The target is a bacterial ECF subfamily RNA polymerase sigma-24 subunit.

Target sequence: MRFFKHSANTPEQFLLQLWQHNQGAISRTLLASEADPAARQDLKQDIFLALHQSAARIQAAEMPRAYLFRIVHNVTVDHIARASRQQWRSLEEEDQQHFVQDCPSTDVDEQQQSQQLMHAVRRLSPANRQVILLAMEDLDAPEIAEILQINQGTVRVRLNRAKTELLELMQNGR

Starting binder: MSDEELKLEAFIEVGKAGDAGENPAEDERYLRYIDRLIEILESLPEQTDDVRQALRFLRTKKRKIEAR

Structure prediction before any mutation:
């Protein structure tokens, strides 16, 4: 029955196609959420497992892409919350005690600037990070509202709050 | 190569799926993502040195992707 295969996908085949179409966005969310490459790979596998468990619901959803992003961001938020509770994440304080004055004002350069921006994004509260990350993707306000389960008008308010926090973290970014 | 961050993102995706190449549709979506991030940074109430530096980085990153 191979000649009819391309007309209907199993939930798993549909999910793989949706994943492949959105893998850049998922990767950007991972980069913003976790600085360690090995931990990013583990988080990516956790995300894929969660998506796989919901494959039939994603395929049946009115907005499968929005449903996918809802799962991606929920798993990421849970990951960040677990990391914060483990206390070894207060190694940032150890880093800060590693003499922040080792941060000389060199004319450096684009790589340091990229790291500072991503560092600030990673330090956003989970809710503010979520709305910032969604606003950076090719999603409109109705889609973001559906993902976050909030009113469209609330999207703008939350985004403005997230921008304020981002600015504060960039000013204090070390 | 100053687009090392873009390659890191692609590496994560390719390593999992076995896909080795660039995806032109994904590159275009990534360019829109960079544009939206630039818009967010430009809309911040203060244009501090750190914000301006991040904007320079993102604009450079955008140009390099467009040149590919």
């Amino acid at each position: 029955m191979r000649f009819f295969k391309h007309s209907a996908n199993t939930p798993e085949q549909f999910l793989l196609q949706l994943w492949q179409h959105n893998q850049g966005a998922i990767s950007r969310t991972l980069l913003a959420s976790e600085a360690d490459p090995a931990a990013r790979q583990d988080l990516k596998q956790d995300i894929f497992l969660a998506l796989h468990q919901s494959a039939a619901r994603i395929q049946a959803a009115e907005m499968p892409r929005a449903y996918l992003f809802r799962i991606v961001h929920n798993v990421t938020v849970d990951h960040i919350a677990r990391a914060s509770r483990q206390q070894w994440r207060s190694l940032e304080e150890e880093d800060q005690q590693h003499f922040v004055q080792d941060c000389p004002s060199t004319d450096v350069d684009e790589q340091q600037q990229s790291q500072q921006l991503m560092h600030a994004v990673r330090r956003l509260s989970p809710a503010n990070r979520q709305v910032i990350l969604l606003a950076m993707e090719d999603l409109d306000a109705p889609e973001i509202a559906e993902i976050l389960q909030i009113n469209q008008g609330t999207v703008r308010v939350r985004l403005n709050r997230a921008k304020t926090e981002l600015l504060e973290l960039m000013q204090n970014g070390r | 190569m100053s687009d090392e961050e873009l390659k890191l993102e692609a590496f994560i995706e390719v390593g999992k799926a076995g896909d080795a190449g660039e995806n032109p549709a994904e590159d275009e979506r990534y360019l829109r993502y960079i544009d939206r991030l630039i818009e967010i940074l430009e809309s911040l109430p203060e244009q501090t040195d750190d914000v301006r530096q991040a904007l320079r980085f993102l604009r450079t990153k955008k140009r390099k992707i467009e040149a590919r």

All structures and binding changes described here are computational predictions, not experimental observations.

## Variant 1

The starting binder has no reliable placement on the target, so its Q53, in helix 3, has no assignable contacts. What does Q53→R do?

The variant is a better predicted binder and becomes the current lead. R53 only grazes target Q113, which hardly explains the gain.

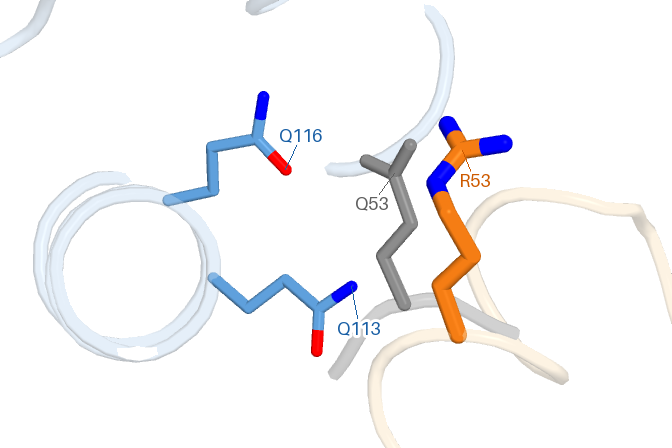
Binder edit Q53→R near target Q113 and Q116, with the old side chain gray, the new one orange and target residues blue. Throughout, dashed lines are the polar contacts of just the one model drawn; the discussion ignores those that don't recur across predictions.

## Variant 2

Binder R36, in helix 2, hydrogen-bonds to the backbone of target A135 and rests against M136. How does R36→E fare?

The modelled interaction gets much weaker, and no dependable pose remains. Glutamate reverses the charge and cannot donate a hydrogen bond, so it probably suits neither the backbone carbonyls nor the target's nearby E137 and D138.

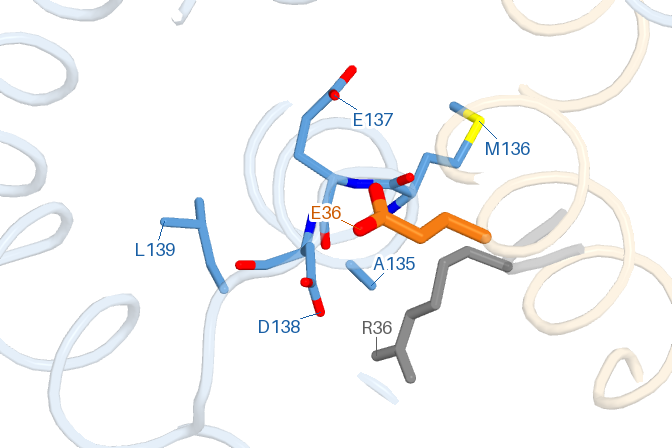
R36→E overlaid on the current lead's pose, with target residues A135 through L139.

## Variant 3

Of two binder loop glutamates, E4 has no lasting target contact and E46 brushes target L167 and Q171. What follows from E4→R/E46→P?

The pair is computed to be strongly unfavorable, leaving the placement uncertain. Proline may restrict the loop, or the altered charge may matter, but neither edit is isolated.

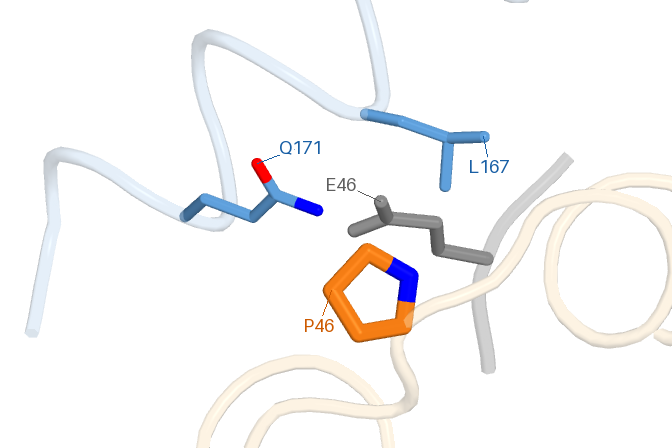
E46→P beside target L167 and Q171.

## Variant 4

Binder S43, in helix 2, forms a hydrogen bond with target K163. What is the effect of S43→A?

This variant badly underperforms the current lead in silico and finds no settled position. Alanine lacks serine's hydroxyl, suggesting that the bond to K163 helps hold the binder in place.

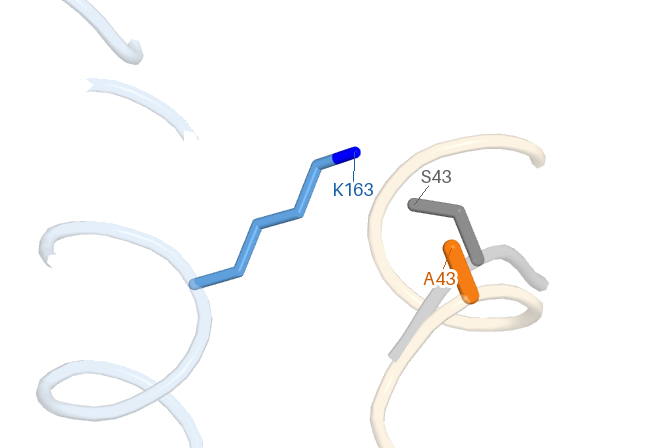
S43→A beside target K163.

## Variant 5

Binder A10, in helix 1, makes no consistent contact with the target. How does A10→L compare?

It gives a poorer predicted binder without a trustworthy pose. The contacts offer no explanation, though leucine's extra bulk might crowd its surroundings.

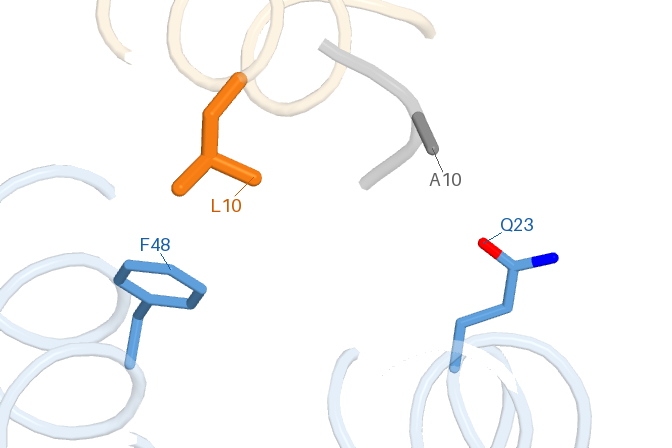
A10→L superimposed on the current lead's pose, with target Q23 and F48.

## Variant 6

Binder Y33, in helix 2, lies against target R28 and M136. What happens with Y33→D?

Predicted binding falls sharply, and the binder can no longer be placed reliably. A short, charged aspartate probably cannot replace an aromatic ring against methionine and the long arginine side chain.

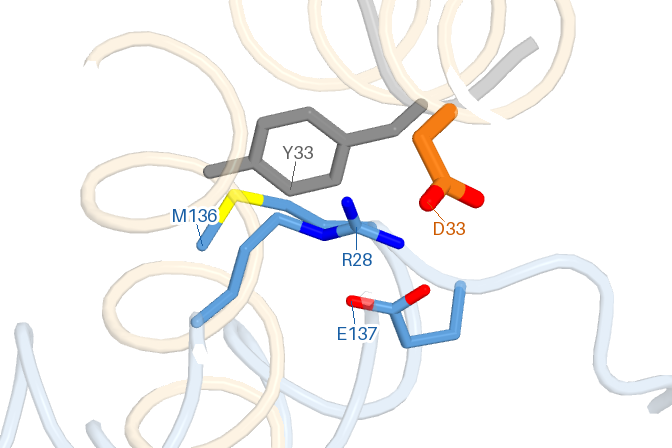
Y33→D overlaid on the current lead's pose, with target R28, M136 and E137.

## Variant 7

The binder's loop residue E46 lightly touches target L167 and Q171. What does E46→H do on its own?

The edit is computed to be unfavorable, and the pose becomes uncertain. Such faint contacts explain little. Both this variant and the one carrying proline here remove a negative charge, which may contribute.

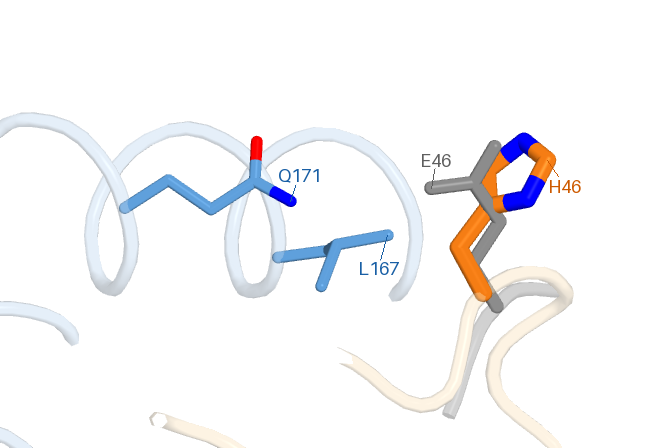
E46→H near target L167 and Q171.

## Variant 8

In the same binder loop, T48 leans on target Q171. How does T48→K turn out?

The result is a far poorer predicted binder with no well-defined placement. A long, charged lysine may fit badly where a compact, branched threonine sits.

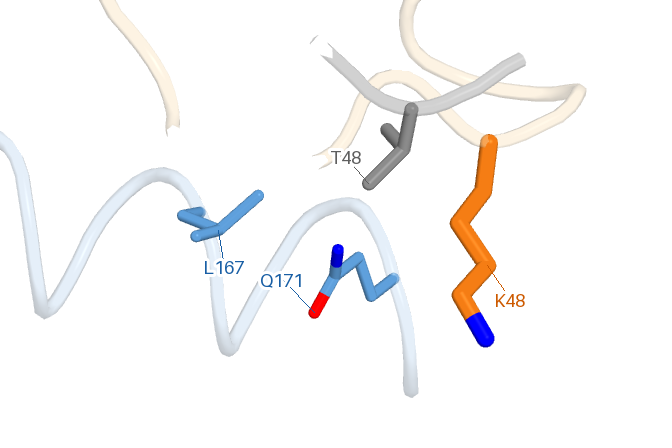
T48→K with target L167 and Q171.

## Variant 9

Binder R29, in helix 2, hydrogen-bonds to the backbone of target H21, while binder R53 skims target Q113. What comes of R29→F/R53→K?

The modelled interaction becomes much weaker, and no clear pose emerges. Phenylalanine's side chain cannot make that hydrogen bond, and lysine has less reach than arginine. Either edit, or both, could be responsible.

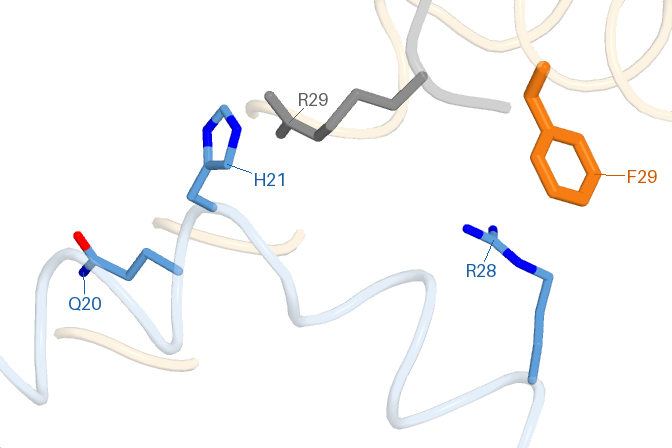
R29→F superimposed on the current lead's pose, with target Q20, H21 and R28.

## Variant 10

Binder F11, in helix 1, nestles against target W19, L30 and K44. What does F11→L change?

The variant underperforms in silico, and its position is unresolved. Leucine is still hydrophobic, so the ring's size or flat shape seems to matter.

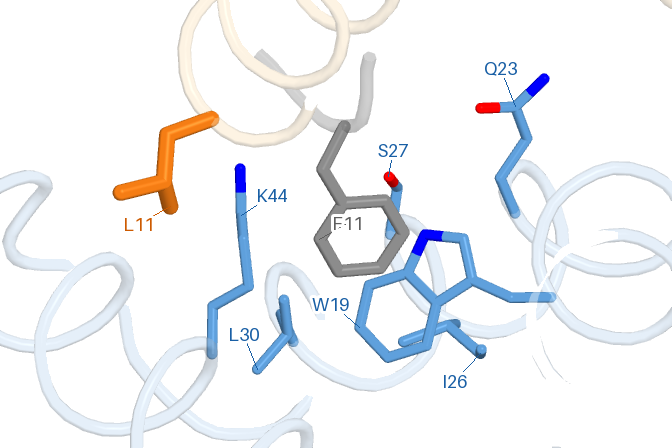
F11→L overlaid on the current lead's pose, with target residues including W19, L30 and K44.

## Variant 11

Binder E26, in a loop, just reaches target Q23 and G24. How does E26→D perform?

It yields a poorer predicted binder that cannot be placed with confidence. The side chain shortens but keeps its charge, and the marginal contacts do not account for the loss. The current lead still carries only Q53→R.

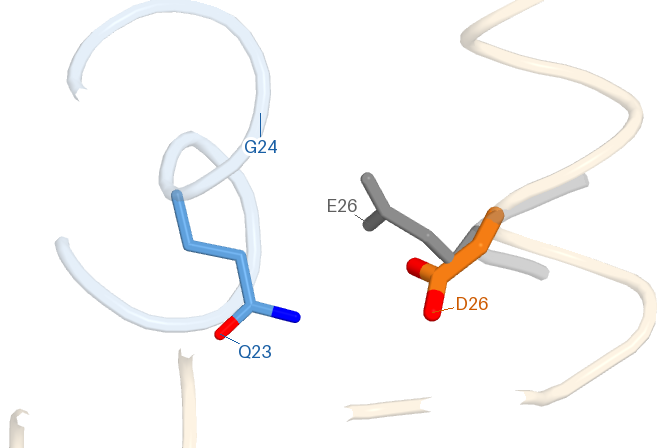
E26→D beside target Q23 and G24.

## Variant 12

Binder Y33 rests on target R28 and M136, and binder S43 hydrogen-bonds to target K163. What results from Y33→F/S43→T?

This variant greatly outperforms the current lead in silico and replaces it. F33 retains the packing and T43 the hydrogen bond, but the binder shifts. Its L8 now meets target L117 and M118, and its F11 meets target R28. Binder R29 loses its bond to target H21, while binder L37 and L41 part from target L117 and M170, respectively.

Keeping a ring at 33 and a hydroxyl at 43 may preserve the anchors while letting helix 1 seat better. Neither edit can be credited alone.

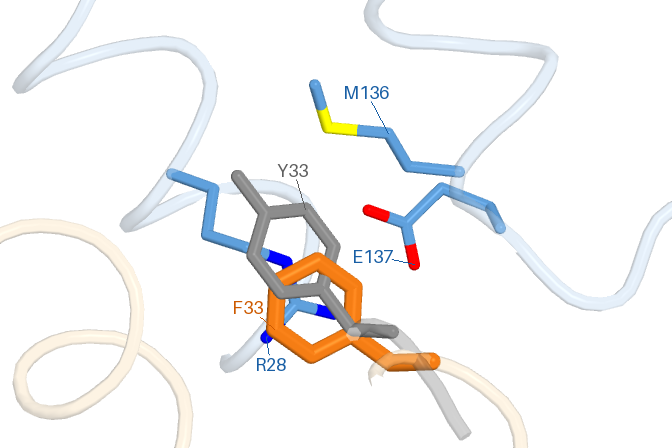
Y33→F with target R28, M136 and E137.

## Variant 13

Binder E5, in the N-terminal loop, grazes target Q115 and R122, and binder F33 sits against target R28 and M136. What does E5→L/F33→K do?

The combination is computed to be highly unfavorable, with no dependable pose. Replacing the ring with a positive charge beside target R28 is a plausible cause, consistent with Y33→D, although E5→L may contribute.

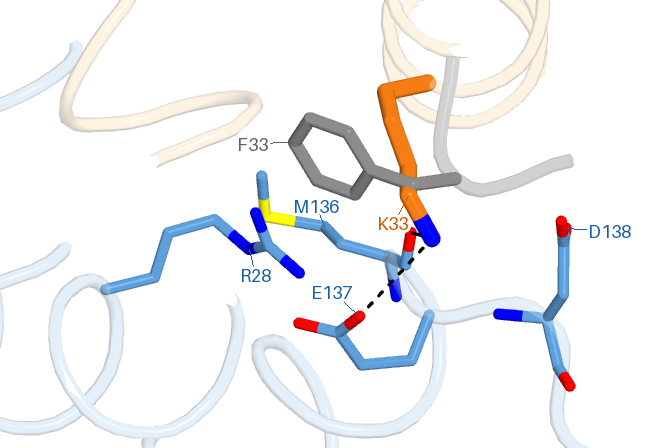
F33→K near target R28, M136, E137 and D138.

## Variant 14

Binder K7, in the loop before helix 1, lies against target Q115. How does K7→S fare?

The modelled interaction gets stronger, making this the current lead. S7 only brushes target Q115 and M118, but binder R29 regains its hydrogen bond to the backbone of target H21. A smaller, neutral side chain may let the binder settle more comfortably.

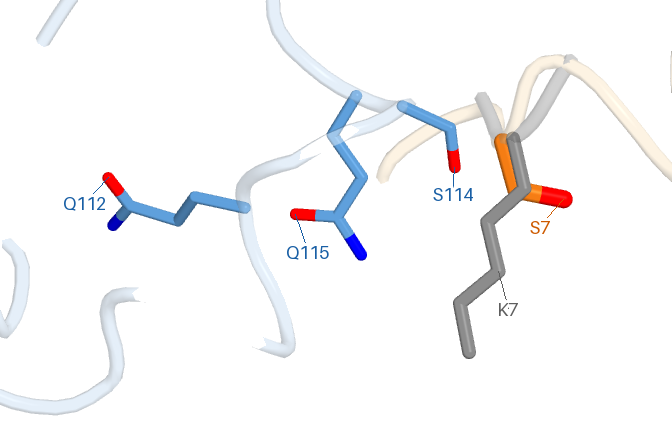
K7→S with target Q112, S114 and Q115.

## Variant 15

Binder V14, in helix 1, contacts target S27, R28 and L31. What is the effect of V14→A?

The variant is a poorer predicted binder, so valine stays. A14 still touches S27 and R28 but no longer reaches L31. Binder I40 gains contact with target K163, yet three binder-to-target interactions disappear: the D19–R28 salt bridge, the R29–H21 hydrogen bond and the R36–E137 packing. Valine's bulk probably both fills local space and steadies the wider interface.

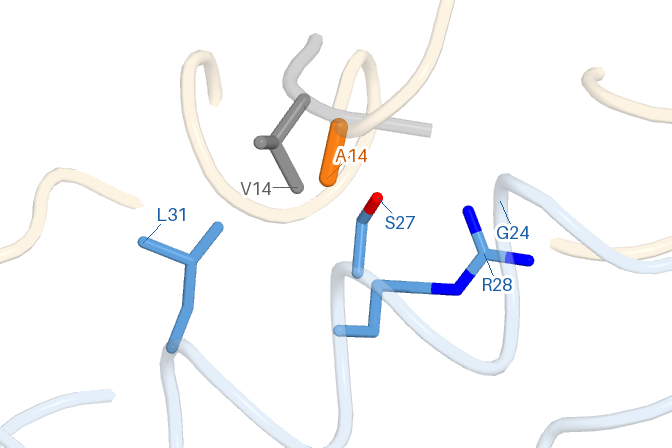
V14→A with target G24, S27, R28 and L31.

## What this target wants

The best design overall is variant 14, which carries K7→S/Y33→F/S43→T/Q53→R. It is a far better predicted binder than the start, with a confidently modelled interface.

Final binder: MSDEELSLEAFIEVGKAGDAGENPAEDERYLRFIDRLIEILETLPEQTDDVRRALRFLRTKKRKIEAR

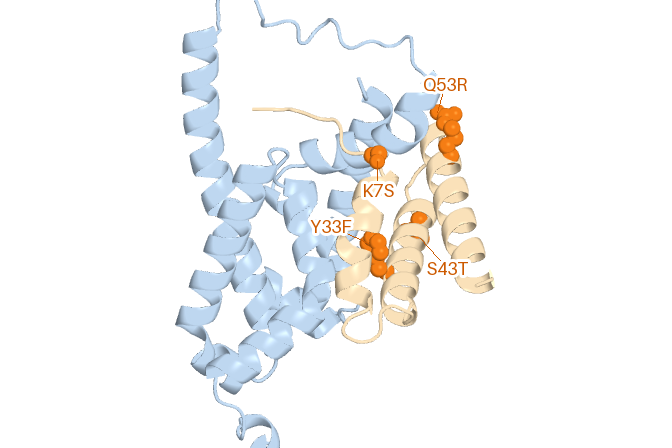
The final complex, with the target pale blue, the binder pale orange and side chains that differ from the start as orange spheres.

The predictions favor a hydrophobic center, with binder F11, F33, L37 and I40 gathered around target M136. Aromatic rings appear preferred at 11 and 33, where both also meet target R28. Binder L6, L8 and L41 extend this surface over target L117 and M118, though they are never varied, and position 14 does better with valine's reach toward target L31 than with alanine.

Around that center, the predictions favor specific polar partners. Binder R36 hydrogen-bonds to the target backbone at A135, E137 and L139 and, like binder R32, forms a salt bridge with target D138. A hydroxyl at binder position 43 suits target K163. Binder D19, R29 and E46 pair with target R28, H21 and Q171, respectively. At the edges, serine is favored over lysine at binder position 7, and arginine over glutamine at 53.

On the binder, the predictions argue against an acid at 36, a charged residue in place of the ring at 33, smaller side chains at 11 or 14, and loss of the hydroxyl at 43. They also disfavor A10→L, E26→D, E46→H and T48→K, so a position with little target contact is not necessarily free to change.